The surface this nanobody covered on the Mesorhizobium excisionase was largely helical, with aromatic and aliphatic side chains lying among a few charged ones. Every structure and outcome here reflects how a prediction saw the interface, and none was measured in a lab.

Target sequence: MLTKFEARALAIPDFARWASIGRSKIYQEIQSGRLKARKIGGRTVIAIEDARDWFDANAKEIGAARD

Starting nanobody: QVQLQESGGGLVQAGGSLRLSCAASERIDDSYTMGWFRQGPGKEREFAAAIVWLFDSSYYADSVKGRFTISRDNDKNTVYLQMNSLKPDDTAVYYCAAASGGRGLSIFSTDGYDYWGQGTQVTVSS

Modelled complex:
Amino acid sequence: MLTKFEARALAIPDFARWASIGRSKIYQEIQSGRLKARKIGGRTVIAIEDARDWFDANAKEIGAARD
Amino acid sequence: QVQLQESGGGLVQAGGSLRLSCAASERIDDSYTMGWFRQGPGKEREFAAAIVWLFDSSYYADSVKGRFTISRDNDKNTVYLQMNSLKPDDTAVYYCAAASGGRGLSIFSTDGYDYWGQGTQVTVSS
Repeated sequence: MLTKFEARALAIPDFARWASIGRSKIYQEIQSGRLKARKIGGRTVIAIEDARDWFDANAKEIGAARD
Repeated sequence: QVQLQESGGGLVQAGGSLRLSCAASERIDDSYTMGWFRQGPGKEREFAAAIVWLFDSSYYADSVKGRFTISRDNDKNTVYLQMNSLKPDDTAVYYCAAASGGRGLSIFSTDGYDYWGQGTQVTVSS
């Protein structure tokens, strides 16, 4: 059974807008493995939990940590 | 056009606790981030804590992590900052801030926020 949180995902343009980064940077982050992406119905999306993991790692590097 | 109003500041002895509140004048949707910043005497306004609606997760400056907790009221447009184990260095004006539409990592600086409260003074005596 999927939790409500695990069912949510962002299309690449929406993630780019939210994260305020360009699409080329997003694909670099996916290629490097720092950002996890998945395919749903032929579309590449970022699950909210994976977006959060990405954000946490980058936040930590600039002195902000999730508790 | 969101207006923010802080409350709950005051004078407290070192080791004590305070709970700050920030009420937003309008509905806050999942695109928002709410944050707390603080400005000590003669210092610049610095990041303390933020809650990201989209992730339902909270972030803290290293200087307050483990002592401060940001939270929200799920059915109201209010966020809280619970401040425990307060130290004289925590003395500052505390500001609530809000940003819509996602700002990525800019939420850890003042430039990432559109709306600001007027601030509430917290004074921690030794």

Numbering is sequential along each chain and follows no antibody scheme. Residues are the binder's unless assigned to the target, which matters because both chains have a Phe55.

At the start, CDR2 laid Leu54 and Phe55 against target Trp18 and Ile48, while Tyr59 hydrogen-bonded to target Asp56. In CDR3, Arg103 and Gly104 made backbone hydrogen bonds with target Trp18, and Leu105, Ile107 and Phe108 gathered around target Phe55.

## Mutant 1

The binder was modified through R103S/G104N/I107F, and its predicted affinity fell. Ser103 kept the backbone bond to target Trp18 and Phe107 reached target Ala59, but Asn104 lost the bond that glycine had made. CDR2 also gave up contacts with target Ala65, Arg66 and Asp67, and the new contacts apparently did not compensate.

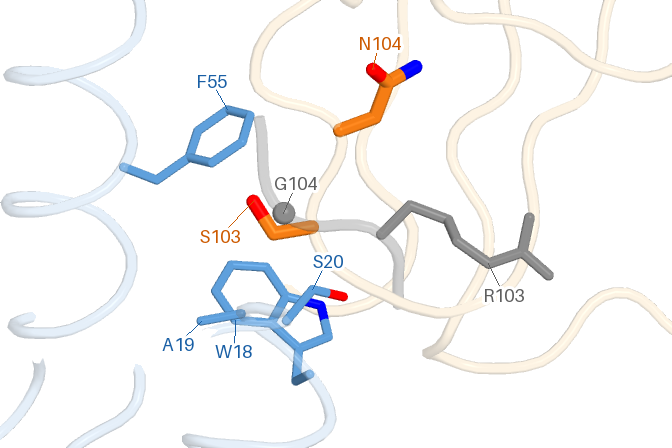
R103S/G104N near target Trp18 and Phe55, with old side chains gray, new ones orange and target residues blue. Throughout, dashed lines are the polar contacts of just the one model drawn; only those that persist from model to model count as bonds in the text.

## Mutant 2

The predicted affinity conferred by V52I/S100R/R103K trailed that of the incumbent, still the starting design. Ile52 sat more closely against target Trp18 and Phe55 than valine had, and Arg100 found no lasting partner. Lys103 preserved the charge but lost the backbone bond to target Trp18, one possible cost.

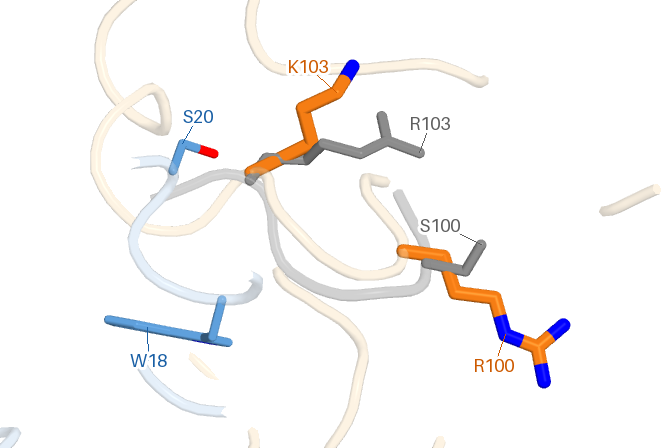
R103K/S100R, shown with target Trp18 and Ser20.

## Mutant 3

Against the incumbent, the computed binding outcome for G102L/R103Q/G104I was a large loss. The binder could not be placed reliably. Both residues that had bonded to the backbone of target Trp18 were replaced, and removing two glycines may have restricted the loop too much.

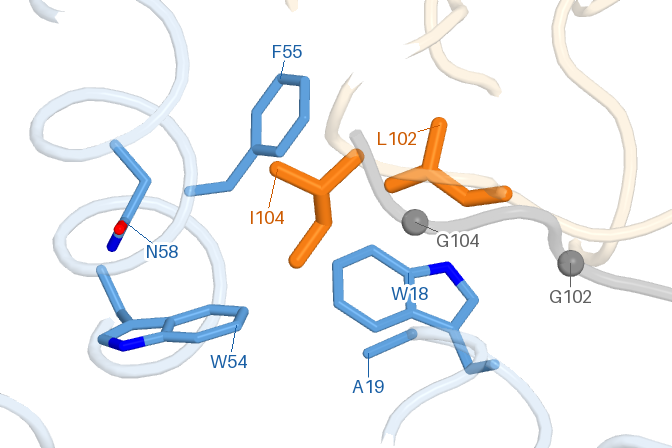
G102L/G104I near target Trp18, Trp54 and Phe55.

## Mutant 4

With T33I/S100R/G102L, predicted affinity rose, and this mutant became the incumbent. Where Gly102 had only grazed the surface, Leu102 lay against target Trp18, Ala19 and Phe55 and made backbone hydrogen bonds with target Trp18 and Ser20. The pose shifted, giving Ser31 a bond to target Trp18 while CDR2 shed contacts with target residues 65 to 67. Ile33 made only a glancing contact and Arg100 no steady one, so leucine covering nonpolar surface seemed the likeliest contributor, though it was not tested alone.

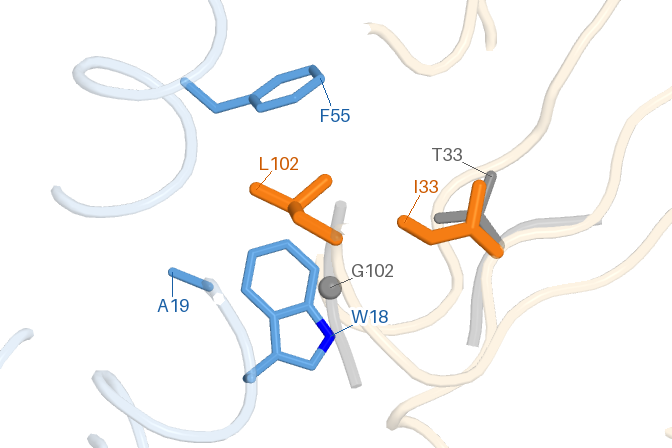
T33I/G102L beside target Trp18, Ala19 and Phe55, with the old binder laid onto the new pose.

## Mutant 5

The modelled affinity of F55Q/Y59K/L102F fell far short of the new incumbent's. No dependable pose emerged. The substitutions removed a ring lying against target Trp18, Ala51, Arg52 and Phe55, replaced the tyrosine bonded to target Asp56, and enlarged Leu102. Any of these could have hurt.

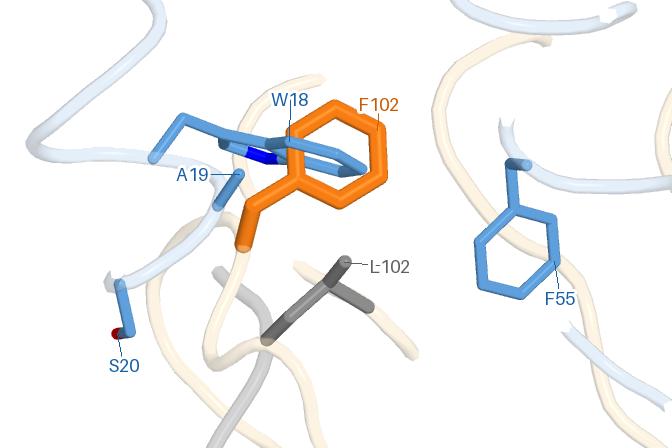
L102F near target Trp18, Ala19 and Phe55, with the mutant laid onto the earlier pose.

## Mutant 6

For V52I/W53F/S58T, the predicted result was a gain in binding, and all three substitutions were carried forward. Val52 had rested on target Trp18 alone, whereas isoleucine, one carbon larger, also reached target Phe55. Positions 53 and 58 had no steady contact before or after. The extra packing may have helped, but so might indirect effects on CDR2.

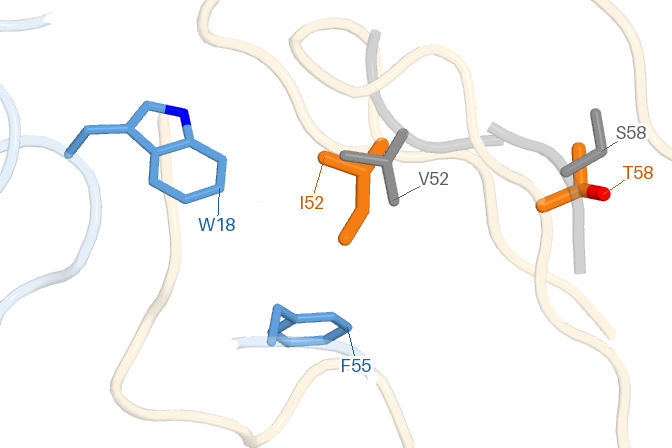
V52I/S58T, shown with target Trp18 and Phe55.

## Mutant 7

The binder next received S31Q/F55S/L102A, and its expected affinity dropped steeply. No trustworthy pose remained. Serine and alanine are much smaller than Phe55 and Leu102, so both loops plausibly lost their hold on target Trp18 and Phe55.

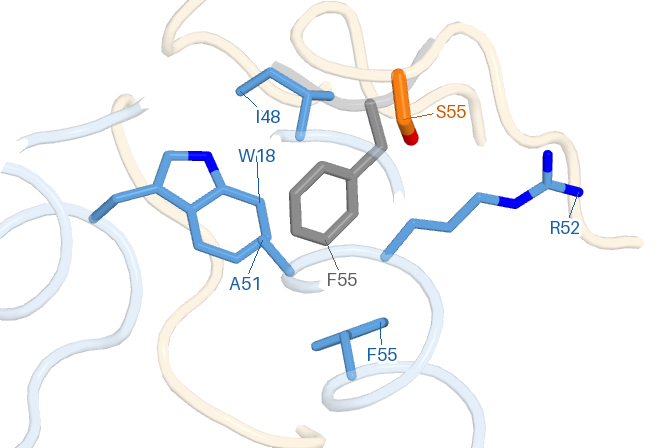
F55S among target Trp18, Ile48, Ala51, Arg52 and Phe55.

## Mutant 8

The computed affinity conferred by D30S/I33T/I52V roughly equalled that of the incumbent, which was retained. Thr33 let go of target Trp18 and Val52 of target Phe55, while position 30 stayed out of contact. Gly104 gained a backbone bond to target Ala19 as Leu102 lost its bond to target Ser20. Neither isoleucine therefore looked essential.

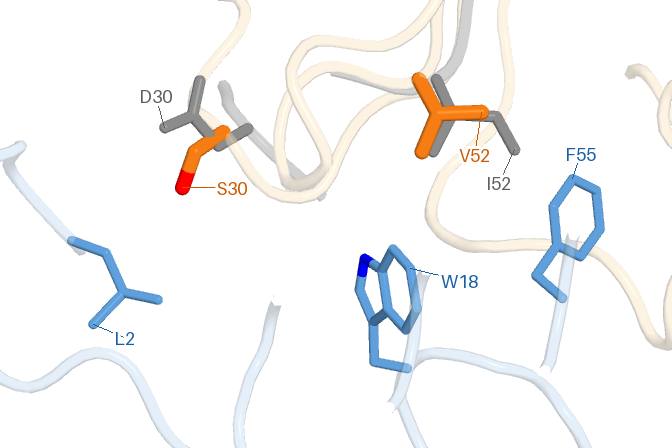
D30S/I52V, shown with target Leu2, Trp18 and Phe55.

## Mutant 9

Relative to the incumbent, I33T/L102G/Y113F brought a large loss in predicted binding. Gly102 kept the backbone bond to target Trp18 but none of leucine's packing, nor the bond to target Ser20. Since Thr33 had been tolerated in the previous mutant and position 113 lay off the interface, the missing leucine side chain was the probable cause.

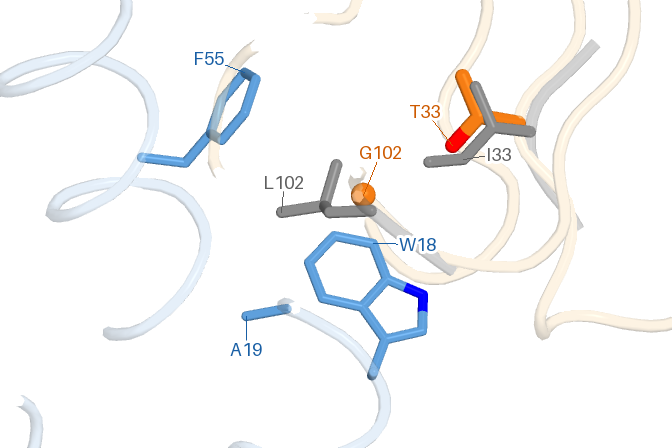
I33T/L102G beside target Trp18, Ala19 and Phe55.

## Mutant 10

When the binder carried S31T/L102R/R103S, its modelled affinity fell sharply. The hydrogen bonds at 31 and 102 survived, and position 103 remained marginal, but Arg102 no longer packed against target Trp18, Ala19 and Phe55. This suggested that backbone bonds were not enough, and that a charged side chain suited this nonpolar patch poorly.

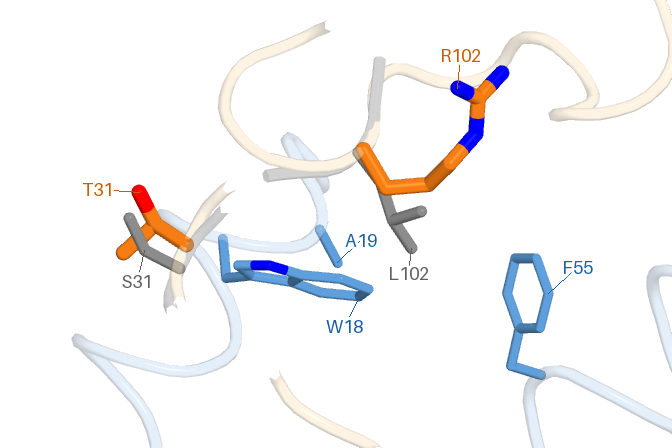
S31T/L102R near target Trp18, Ala19 and Phe55.

## Mutant 11

The affinity predicted for S57E/G104E/F108M lagged far behind the incumbent's. Glu57 formed a salt bridge with target Arg52 but also approached target Asp56, where repulsion may have offset the benefit. Glu104 lost glycine's light touch on target Ala19, and Met108 merely brushed target Gly63, whereas phenylalanine had rested on target Ala59.

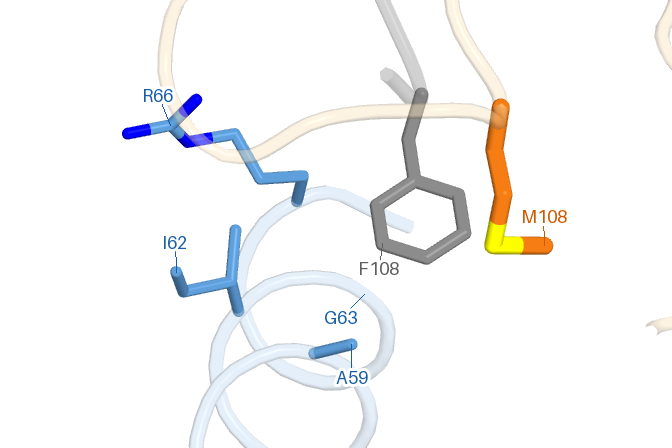
F108M near target Ala59, Ile62 and Gly63.

## Mutant 12

The computed outcome for Y59R/R103Y/F108M was a heavy loss of affinity. In a shifted pose, Arg59 made a salt bridge with target Asp56 but gave up tyrosine's packing on target Phe55. Met108 settled on target Gly63 instead of Ala59, and position 103 stayed peripheral. A charge pair apparently could not make up for losing these two aromatic contacts.

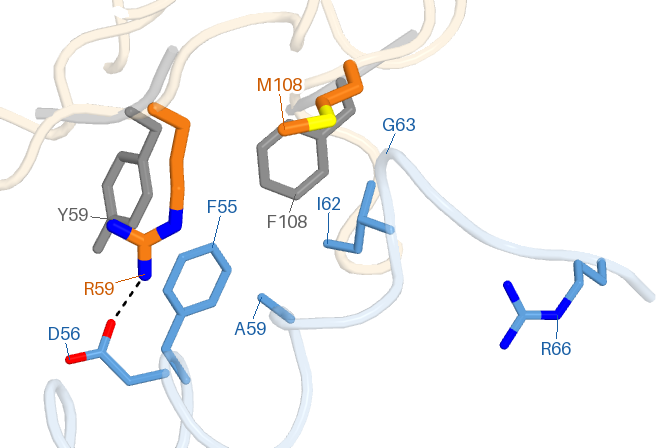
Y59R/F108M beside target Phe55, Asp56, Ala59 and Gly63.

## Mutant 13

Through F55M/L102G/I107M, predicted affinity declined steeply. The complex had no reliable geometry. All three original side chains had touched target Phe55, and two flexible methionines and a glycine presumably could not enclose that ring as well.

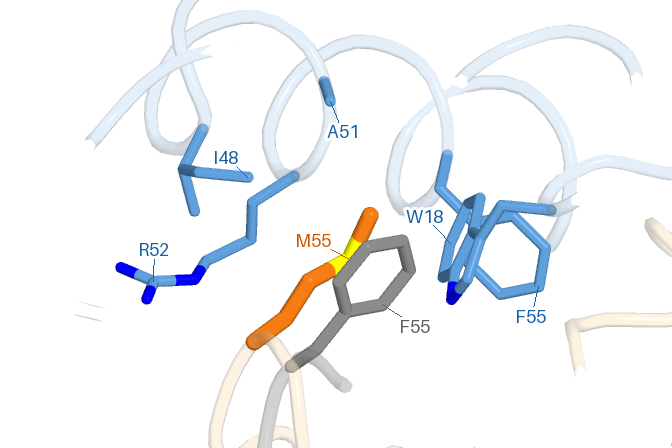
F55M among target Trp18, Ile48, Arg52 and Phe55.

## Mutant 14

The expected affinity of I33P/L54I/S109N was far below the incumbent's. Ile54 still met target Trp18 and Ile48 but lacked leucine's backbone bond to target Arg8. Positions 33 and 52 came away from target Trp18, Leu102 lost its bond to target Ser20, and position 109 remained out of contact. Proline or the beta-branched isoleucine may have distorted the loops.

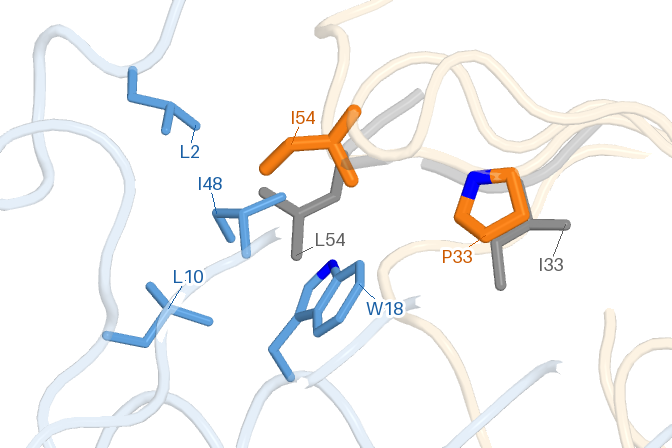
I33P/L54I near target Leu10, Trp18 and Ile48.

## Mutant 15

Compared with the incumbent, F55M/L102W/G104M gave a large loss in modelled binding. With the pose uncertain, no new contacts could be read. Losing the ring at 55 and crowding CDR3 with two larger side chains were both plausible causes.

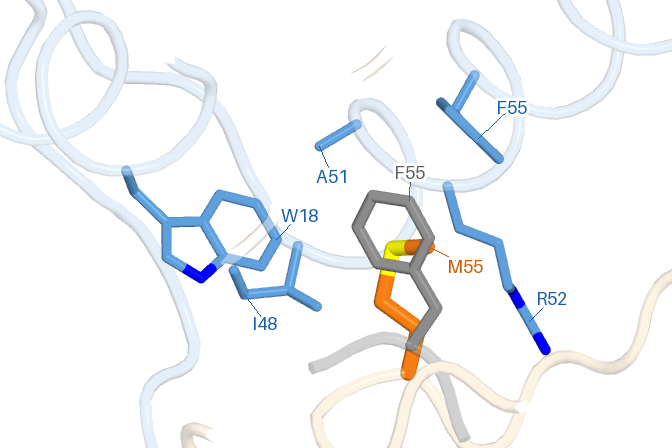
F55M, shown with target Trp18, Ala51, Arg52 and Phe55.

## Mutant 16

The binder was altered by L102M/R103H/G104W, and its computed affinity fell. Met102 reproduced leucine's packing partners and hydrogen bonds, as a nonpolar side chain of similar size might, while His103 and Trp104 only skimmed target Ser20. The contacts did not explain the decline.

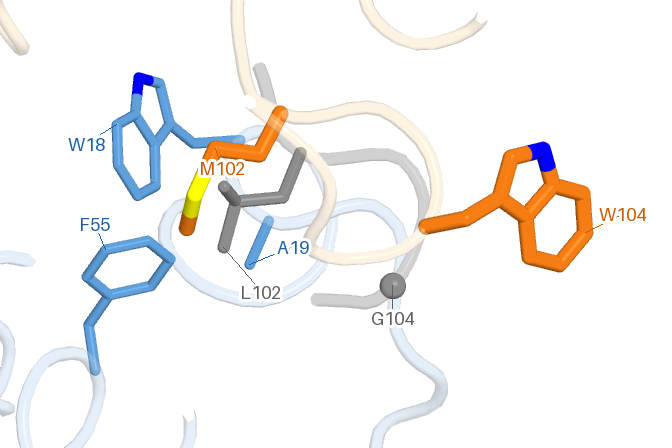
L102M/G104W beside target Trp18, Ala19 and Phe55.

## Mutant 17

The predicted affinity conferred by L54K/G101N/L102I trailed the incumbent's by a wide margin. The binder found no convincing placement. Lysine put a charge where leucine had met target Trp18 and Ile48, and asparagine followed by a beta-branched residue may have strained the CDR3 backbone.

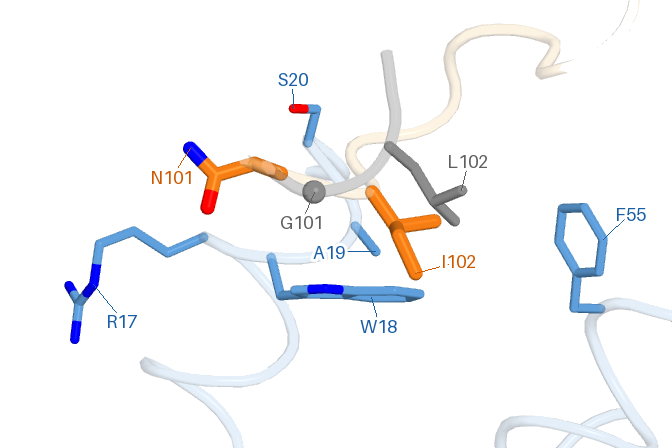
G101N/L102I near target Arg17, Trp18 and Phe55, with the mutant laid onto the earlier pose.

## Mutant 18

For L54V/G101E/F108L, the modelled binding outcome was a severe loss. The pose was again unresolved. Smaller side chains at 54 and 108 may have fallen short of target Ile48 and Ala59, respectively, while glutamate added bulk and charge where glycine had grazed target Trp18.

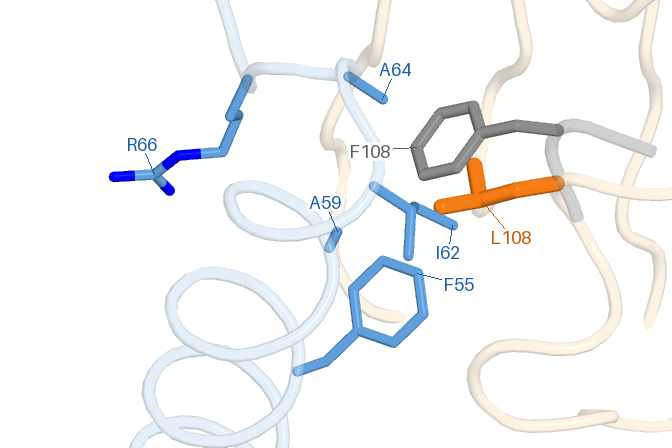
F108L near target Phe55, Ala59 and Ile62.

## Mutant 19

With L54F/Y59K/G101L, expected affinity dropped far below the incumbent's. No pose was firm enough to interpret. Phenylalanine may have been too bulky for the Leu54 site, lysine lacked the ring that Tyr59 had laid on target Phe55, and Leu101 removed a flexible glycine.

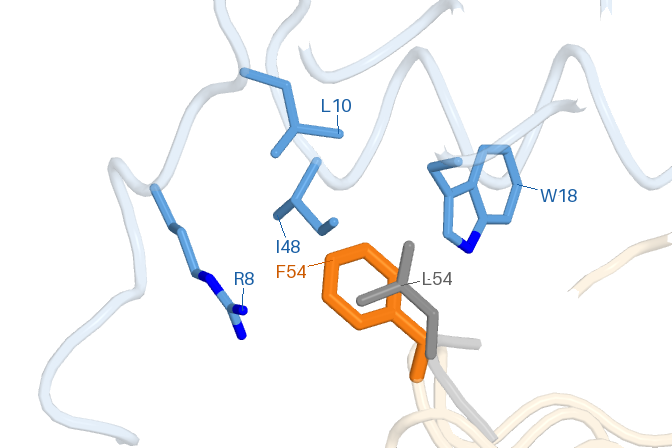
L54F among target Arg8, Leu10, Trp18 and Ile48.

## What the target wanted

The best design was mutant 6, carrying T33I/V52I/W53F/S58T/S100R/G102L relative to the start. Its interface was confidently modelled, and its predicted binding was far better than the starting nanobody's.

Final sequence: QVQLQESGGGLVQAGGSLRLSCAASERIDDSYIMGWFRQGPGKEREFAAAIIFLFDSTYYADSVKGRFTISRDNDKNTVYLQMNSLKPDDTAVYYCAAARGLRGLSIFSTDGYDYWGQGTQVTVSS

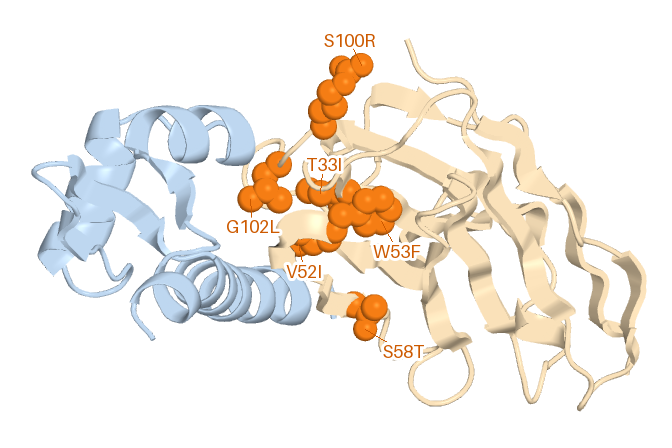
The final complex, with the target pale blue, the binder pale orange and side chains that differ from the start as orange spheres.

The predictions favored a binder that surrounded target Trp18 and Phe55 with nonpolar side chains. In CDR3, that meant leucine at 102, combining packing with backbone hydrogen bonds, supported by Leu105 and Ile107 on target Phe55 and by Phe108 on target Ala59. In CDR2, it meant leucine at 54, phenylalanine at 55, and tyrosine at 59, which offered both a ring and a hydrogen bond to target Asp56. Isoleucines at 33 and 52 added contact but appeared dispensable.

The predictions disfavored mutants that shrank or charged position 102, replaced Leu54, removed the rings at 55, 59 or 108, or gave Gly101 or Gly104 a side chain, and new salt bridges rescued no mutant that made one. Because substitutions always came in threes, these preferences remain inferences, with the best support for a medium-sized nonpolar side chain at 102.